# Side-chain changes in a minibinder against a MOSC domain-containing protein

The target was a MOSC domain-containing protein from Gloeobacterales.

Target sequence: MDTPHTGTRFITTTEFEAALPELLTSPQTEGVLEMIVVRPKKNERRVVQEIYLACETGMEGDRWLKSDPVPKPAAQISLMNSRVLEFIAIERHRMALAGDNLIVDFDLSENNLLPGQILVIGEVLLEVTSEPHRGCRKFNERFGKDALKFINHPWRSALHLRGIYARVVKPGIVRVTDKIRKADTAPSM

Starting minibinder sequence: DDDDDDEDEENVREMQRLKRELRERSNPELSEKMIEFMKEVVDEHPDNKGYKAILDRIKNGEDPMAIFLAIVMILPPKKGIDLMKRVLE

Co-folded model of the target and the binder:
């Protein structure tokens, strides 16, 4: 169990409510990949500066490929807004605890991105999926009950405060500081 | 907490209904009303610069409907629903 240590502070509902308008000012057209997190195995996070993403296997070295009973294609790559995550984590070194693969300063809400939207990051194309991304018990343990309840609240679900999922449709390398933007059309399959 | 789950579902259904109506009736006059009411929200929160920053994205060419719905979801549900209804009247 990844339990907070003595002195760990969690964001309250009131703090989140006050901060939310500023957190939602991420760009809609061209954002930035700020952090890459690989999850080699349960409870292990590795922050890297670049990583290969493949259509069949997802993020290189990530435990998604080893998912039980099988990897879910719609949940292959996870993305979370960097402003929201930094706010929830309070301390930057705790941001990787969320476990999302790509931490981006980009508007991930339904007003910007719908399932099927192609995202360009570095060499890679990702397709946004409809797989729900919801906080869980581990998120509660790491960031507290108020943050979990806030990001899961159904009134705000379209904001995707917890993040979104995508799948790799063109392989390649992504690097911290790569731009993220929408492509005009999905690749022909 | 648990007492609010049914009310939350009702508020979400109402929001989705109003959102659909806003999209169906979308036109320049409706967009102007959205902007006017967003300005009221900004004025009601002078110490929170985030509201103005969101509204100002319209100056960058972003869709007023999208910006309006973001503000609705930031507001408490009853206030957000009221705002949507006022735009539609």
């Amino acid at each position: 169990m990844d339990t907070p240590h003595t002195g760990t502070r969690f964001i309250t509902t009131t703090e989140f409510e006050a901060a939310l308008p500023e957190l939602l000012t991420s760009p809609q057209t061209e954002g930035v990949l700020e952090m890459i997190v690989v999850r080699p195995k349960k409870n292990e996070r590795r922050v890297v500066q670049e990583i290969y993403l493949a259509c069949e296997t997802g993020m290189e070295g990530d435990r998604w490929l080893k998912s039980d009973p099988v990897p879910k294609p719609a949940a292959q790559i996870s993305l979370m807004n960097s402003r929201v995550l930094e706010f929830i984590a309070i301390e930057r070194h705790r941001m990787a605890l969320a476990g999302d693969n790509l931490i981006v300063d980009f508007d991930l809400s339904e007003n910007n991105l719908l399932p099927g939207q192609i995202l360009v990051i570095g060499e890679v194309l990702l397709e946004v999926t409809s797989e729900p991304h919801r906080g869980c018990r581990k998120f509660n343990e790491r960031f507290g009950k108020d943050a979990l309840k806030f990001i899961n609240h159904p009134w705000r679900s379209a904001l995707h405060l917890r993040g979104i999922y995508a799948r790799v449709v063109k392989p390649g390398i992504v690097r911290v500081t790569d731009k993220i933007r929408k492509a005009d059309t999905a690749p022909s399959m | 907490d648990d007492d609010d789950d049914d009310e939350d579902e009702e508020n979400v259904r109402e929001m989705q209904r109003l959102k659909r109506e806003l999209r169906e009736r979308s036109n320049p006059e409706l967009s102007e009303k959205m902007i006017e009411f967003m300005k009221e929200v900004v004025d009601e929160h002078p110490d929170n610069k985030g509201y103005k920053a969101i509204l100002d994205r319209i100056k960058n060419g972003e869709d007023p409907m999208a910006i309006f719905l973001a503000i609705v979801m930031i507001l408490p549900p009853k206030k957000g629903i009221d705002l949507m209804k006022r735009v539609l009247e």

Every structure and every verdict on binding below came from computation, and none from experiment.

## Helix 3 and the target surface around P21

Swapped into the starting design, which served as the first lead, G50Y was predicted to impair binding severely. The glycine, in binder helix 3, had only grazed the target's P21, E22 and T25. Tyrosine packed against P21 and E22, but binder I54 lost its contact with P21, and binder N48 and R57 lost their hydrogen bonds to the target backbone at A18 and L24. The ring probably wedged the helix away from a surface that glycine had let it approach closely.

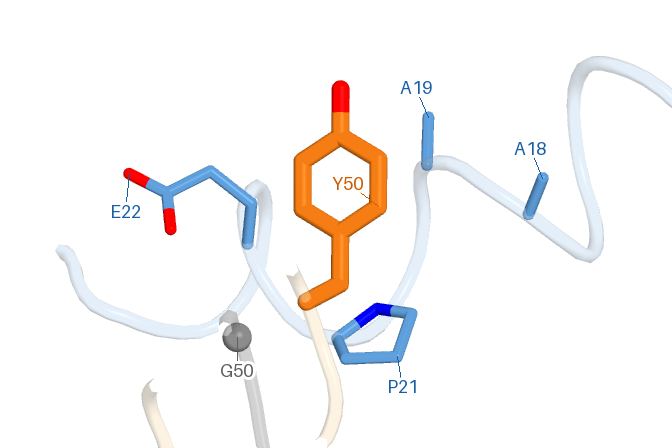
Close-up of G50Y with target A18, A19, P21 and E22; in the close-ups, the old side chain is gray, the new one orange and the target blue. The close-ups each come from a single predicted structure, whose polar contacts are dashed; the text goes by what most predictions agree on, which may be fewer bonds.

Modeling suggested that, upon K49D+G50W+M73L, the binder lost much of its affinity. Aspartate 49 gave up the lysine's faint contact with target E22, and tryptophan 50 rested on target T25. In helix 4, leucine 73 kept the backbone hydrogen bond to target W155 and the packing on L159, but no longer reached A158. Binder D8 gained a hydrogen bond to target H153, while N48 and I54 again lost their hold around A18 and P21. That echo of the first step made bulk at position 50 a likely culprit, although the other swaps may have contributed.

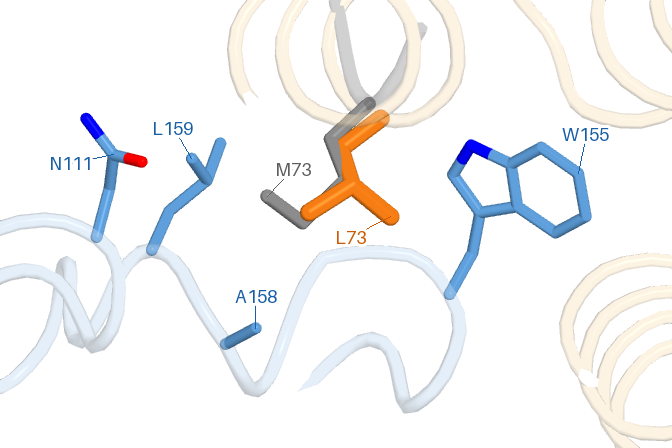
Close-up of M73L with target N111, W155, A158 and L159.

## Helices 1, 4 and 5 and the region around target W155

The next step, N11D, represented no predicted change from the current lead and was not kept. The asparagine in binder helix 1 had packed against target W155, whereas the similarly sized but charged aspartate only brushed it. This contact apparently contributed little.

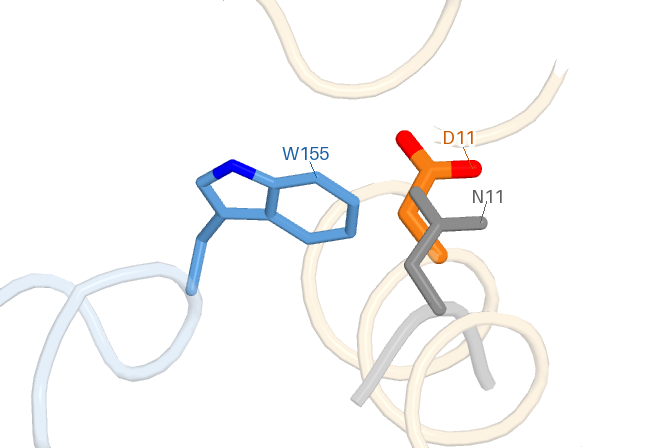
Close-up of N11D with target W155.

M15Q was judged probably tighter than the current lead, and it was carried forward. Methionine, a turn further along helix 1, had simply packed against target W155. Glutamine preserved that packing and added a hydrogen bond to the backbone of the same residue, while binder M73 gained contact with target R156. Glutamine has about the reach of methionine but ends in an amide, which plausibly suited a spot where a polar backbone group lay beside an aromatic ring.

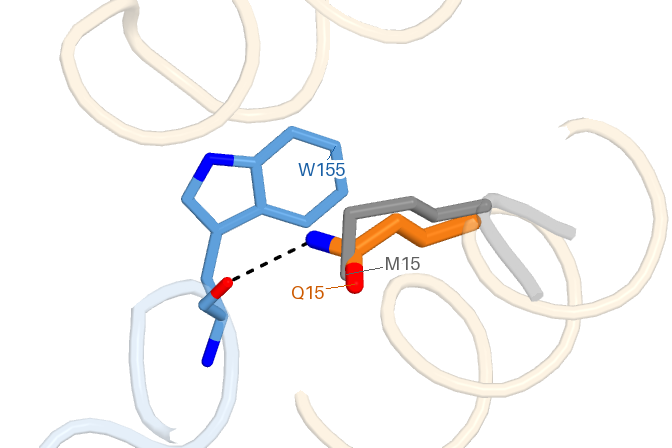
Close-up of M15Q with target W155.

The A66N form of the binder was expected to grip the target about as tightly, leaving the current lead in place. Alanine and asparagine at this helix 4 position both packed against target N111 and hydrogen-bonded to it through the binder backbone. A main-chain bond needs no particular side chain, which may explain the tolerance.

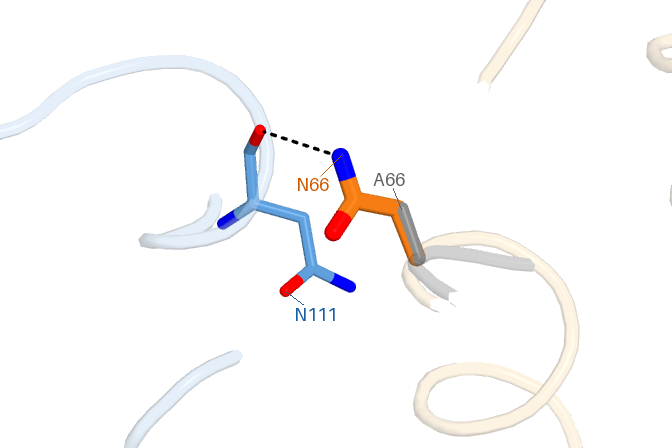
Close-up of A66N with target N111.

Introduced into the current lead, V12L did not appreciably alter predicted binding and was set aside. Valine and leucine in helix 1 both lay against target P154. Either aliphatic side chain seemed adequate for the proline ring, and the extra carbon found no new partner.

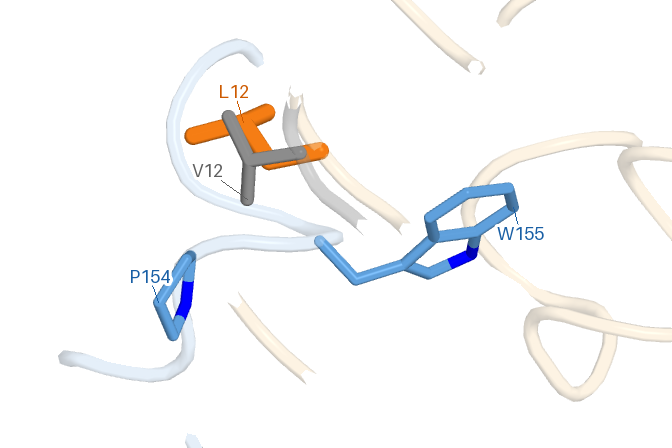
Close-up of V12L with target P154 and W155.

Upon I74R+L75M+I81F, the modeled binder suffered a large loss of affinity. No reliable arrangement of the complex emerged, so only the former contacts could be read. Binder I74, in helix 4, had packed against target L20, P21 and L24; the backbone of loop residue L75 had bonded to target W155; and I81, in helix 5, had packed on that tryptophan. Placing a charged arginine on a hydrophobic patch was a plausible cause, but its effect could not be separated from the others.

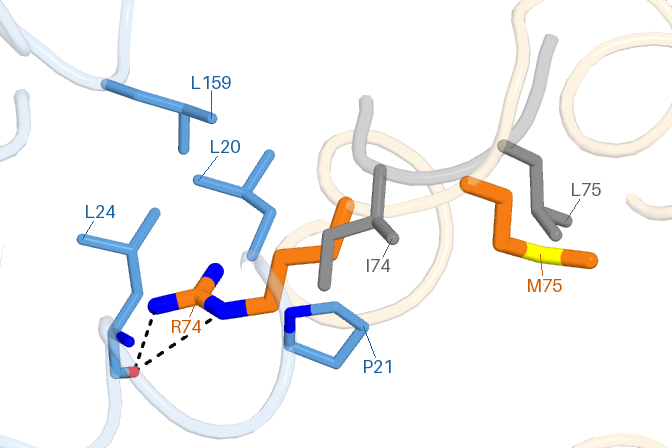
Close-up of I74R+L75M with target L20, P21, L24 and L159.

Q15H amounted to a steep predicted regression from the current lead. Histidine still packed against target W155 but lacked the hydrogen bond to its backbone, and binder M73 lost contact with target R156. Both gains that had come with glutamine were thus undone. Methionine had lacked them too, so the size of the loss may also have reflected a poor fit of the rigid ring.

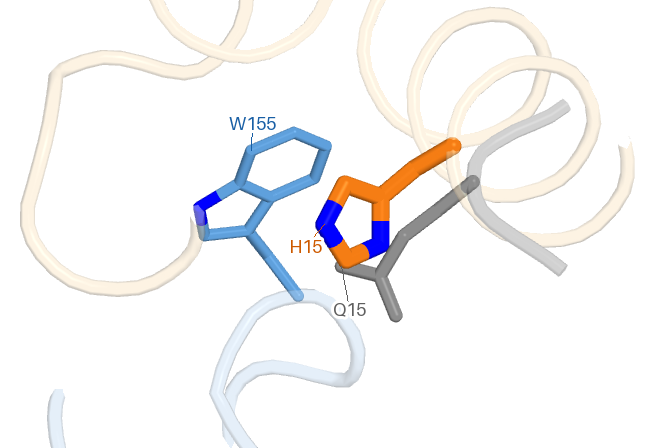
Close-up of Q15H with target W155.

F37L+A53K+A66N was probably indistinguishable from the current lead in predicted binding and was not adopted. Position 37, in binder helix 2, had no stable contact with the target as either residue. In helix 3, alanine 53 had grazed target T25, whereas lysine packed on T25 and E22 and formed a salt bridge with the latter. Asparagine 66 maintained the contacts with target N111, and binder E62 slipped away from target Q28. The salt bridge brought no net gain, perhaps because water competes well for charges at the edge of an interface.

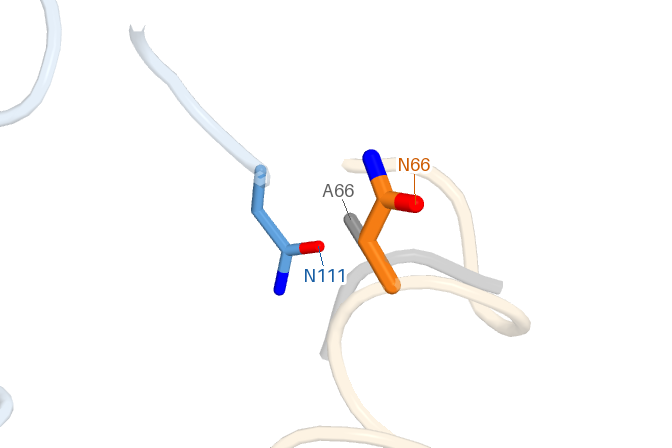
Close-up of A66N with target N111.

The Y51W+L75Y+P77H form was predicted to hold the target far less tightly. Each new residue kept its predecessor's contact: tryptophan 51 in helix 3 packed on target P21, tyrosine 75 bonded through its backbone to target W155, and histidine 77 in helix 5 packed on W155. Elsewhere, however, binder M73 lost its backbone hydrogen bond to W155, and binder E62 left target Q28. The larger rings, or the removal of proline's backbone constraint, may have distorted the segment that held W155, though no single swap could be blamed.

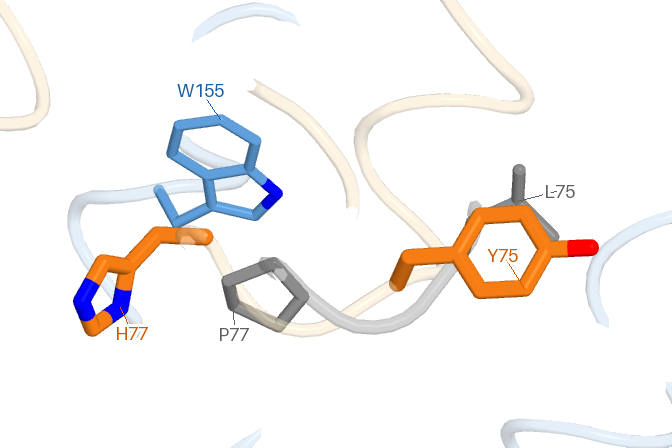
Close-up of L75Y+P77H with target W155.

Made on its own, L75Q left predicted binding essentially unchanged, and the current lead stood. Like leucine, glutamine hydrogen-bonded to target W155 through the binder backbone. The tolerance of a polar replacement suggested that this loop position served the interface mainly through its main chain.

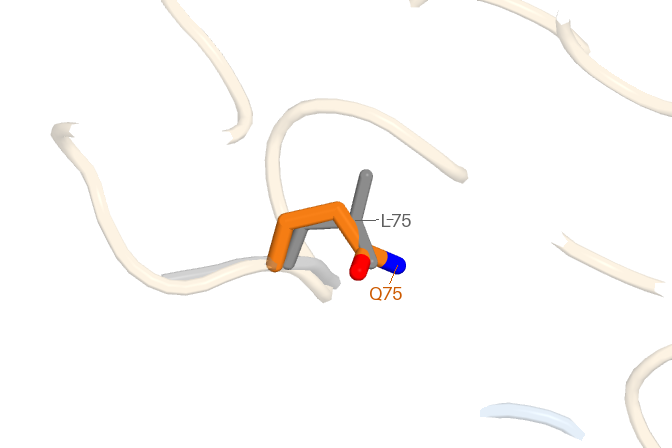
Close-up of L75Q, with no target residue near enough to be drawn.

## The target stretch from P21 to Q28

Modeling indicated that, with Y51F+R57Q+I67Q, the binder gained affinity, and this design became the current lead. Phenylalanine 51 packed on target P21 as tyrosine had, so the hydroxyl appeared dispensable. Arginine 57, also in helix 3, had bonded to the backbone of target L24 and formed a salt bridge with target D107; glutamine instead bonded to the backbone of T25 and S26 and packed on T25. In helix 4, isoleucine 67 had made no lasting contact, whereas glutamine hydrogen-bonded to target Q28, which binder E62 no longer packed against. Neutral amides can both donate and accept hydrogen bonds and plausibly suited this polar loop, but the gain could be credited only to the swaps as a group.

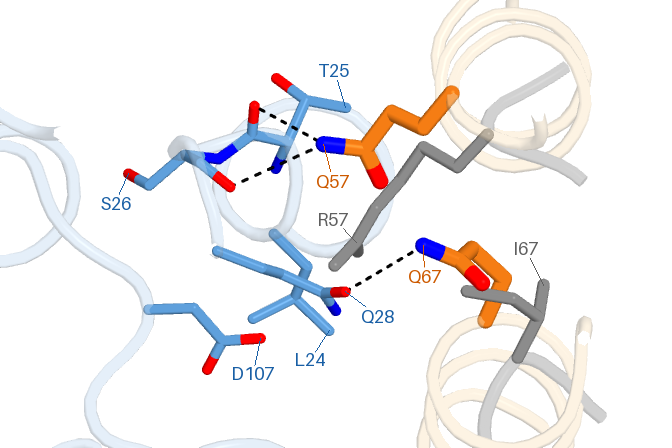
Close-up of R57Q+I67Q with target L24, T25, S26, Q28 and D107.

I54V marked a predicted step back from the current lead. Isoleucine in binder helix 3 had packed against target P21, while valine, one carbon smaller, only skimmed P21, L24 and T25. The shorter side chain probably left this hydrophobic contact underfilled.

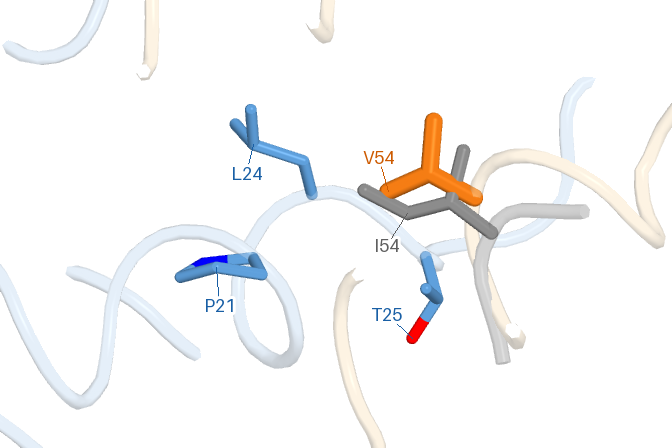
Close-up of I54V with target P21, L24 and T25.

K49P+A53K+A66N was computed to bind about as well as the current lead and was not retained. Lysine 49 had no consistent target contact in the current lead, and proline merely brushed target E22. Lysine 53 traded the alanine's marginal contact with target T25 for packing and a salt bridge with E22, and asparagine 66 preserved the contacts with target N111. Once again, a design containing this charge pair showed no net benefit.

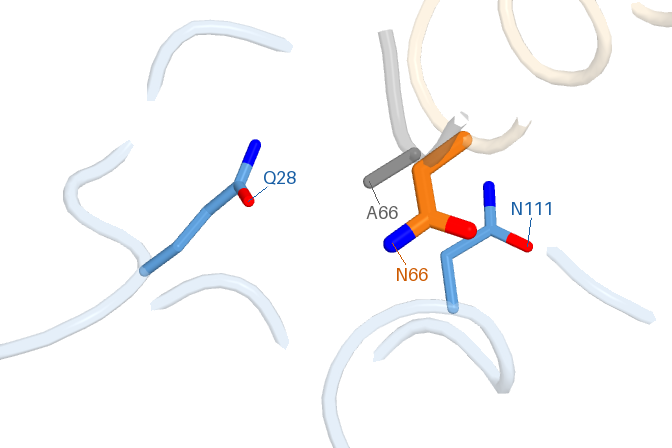
Close-up of A66N with target Q28 and N111.

## Hydrophobic contacts and the margins of the interface

The N11W+I74V+G80V form was expected to grip the target much more loosely. The complex could not be modeled with confidence, leaving the new contacts unknown. In the current lead, binder N11 had packed on target W155, G80 in helix 5 had grazed it, and I74 had covered target L20, P21 and L24. Added bulk may have crowded W155, or the smaller valine 74 may have weakened the hydrophobic contact; this step did not distinguish the possibilities.

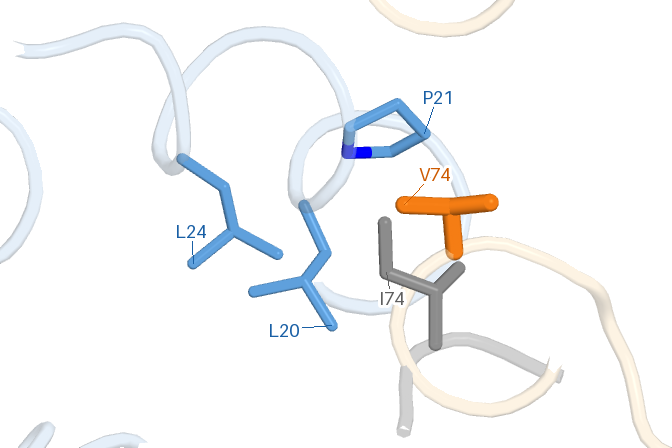
Close-up of I74V with target L20, P21 and L24.

Applied to the current lead, D1Q+I54V+P76D sharply impaired predicted binding. Here too, no dependable placement of the binder was found. The binder's N-terminal D1 had lightly touched target K149, I54 had packed on target P21, and loop residue P76 had grazed target W155. I54V alone had caused a smaller loss, so the other swaps probably added to it, perhaps because aspartate 76 brought charge and flexibility to the loop beside W155.

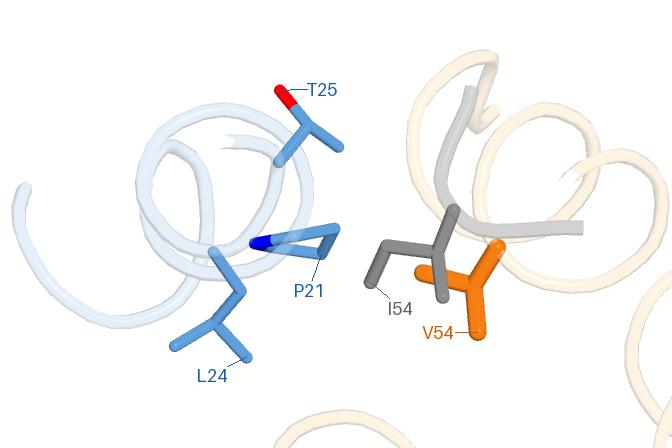
Close-up of I54V with target P21, L24 and T25.

Modeling suggested that, upon A66N, the current lead retained its affinity, and the swap was again left out. Asparagine reproduced the alanine's packing and backbone hydrogen bond with target N111. Binder E62 regained contact with target Q28, with no evident benefit.

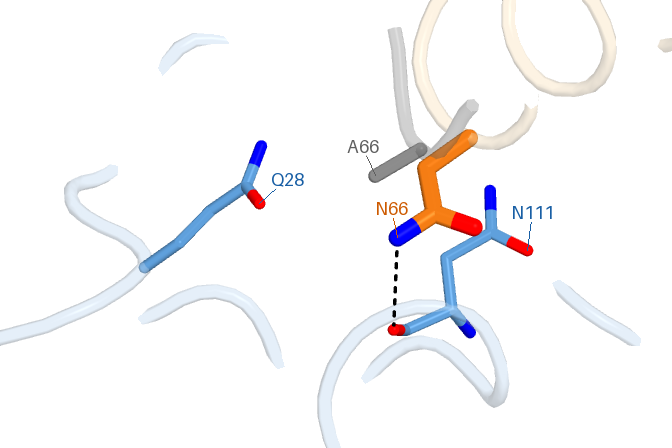
Close-up of A66N with target Q28 and N111.

E62A registered as no predicted change from the current lead and was not kept. The glutamate, in a binder loop, had no persistent contact in that design, and alanine only skirted target Q28. This agreed with the way the E62 contact had come and gone without tracking the outcomes.

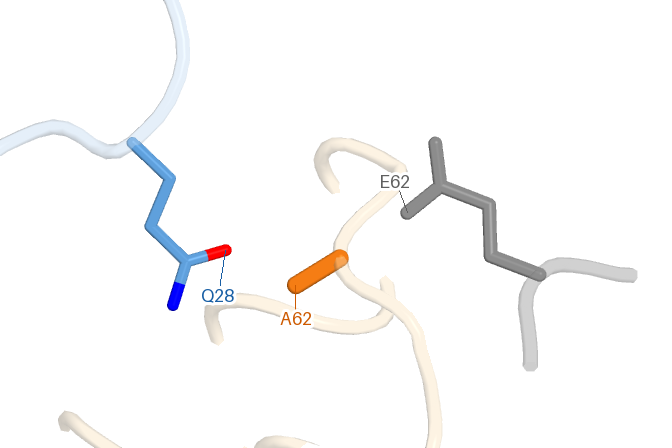
Close-up of E62A with target Q28, with the old binder laid onto the new pose.

## What the target asked of a binder

The best design carried M15Q+Y51F+R57Q+I67Q. It was predicted to bind better than the starting design, and its interface was modeled with confidence.

Final minibinder sequence: DDDDDDEDEENVREQQRLKRELRERSNPELSEKMIEFMKEVVDEHPDNKGFKAILDQIKNGEDPMAQFLAIVMILPPKKGIDLMKRVLE

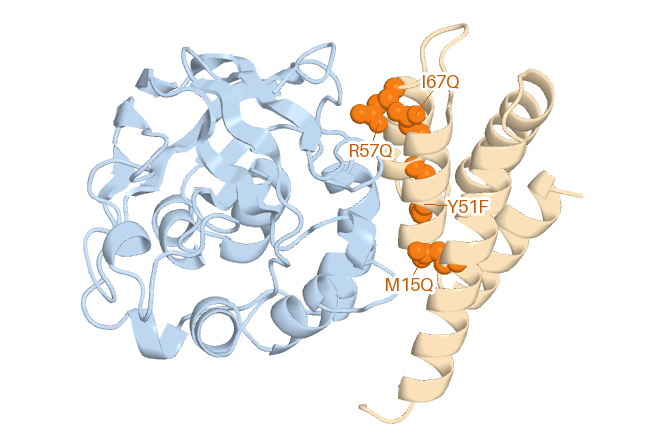
The whole final complex, with the target in pale blue, the binder in pale orange and the side chains that differ from the start as orange spheres.

The predictions favored a binder that surrounded target W155, with backbone hydrogen bonds from binder V72, M73 and L75 and packing from V72, P77 and I81. At binder position 15, glutamine was preferred to methionine and strongly preferred to histidine, probably because its flexible amide could reach the W155 backbone.

On the target's L20, P21 and L24 patch, the models favored closely fitted hydrophobic side chains from the binder: phenylalanine at 51 and isoleucine at 54 and 74, with N48 bonding to the nearby backbone of target A18. Isoleucine 54 was supported by an isolated swap, whereas position 74 was changed only in combinations. Beside the target loop from T25 to Q28, glutamines at binder positions 57 and 67 were favored as a set with F51.

Binder positions 11, 12, 62 and 66, and the side chain at 75, tolerated the single swaps tried, and designs with a salt bridge from position 53 gained nothing. The predictions argued against large rings in place of binder G50 and against shortening I54. Less certainly, they argued against charge or reduced size at position 74, and against replacing prolines 76 and 77 or adding bulk around target W155.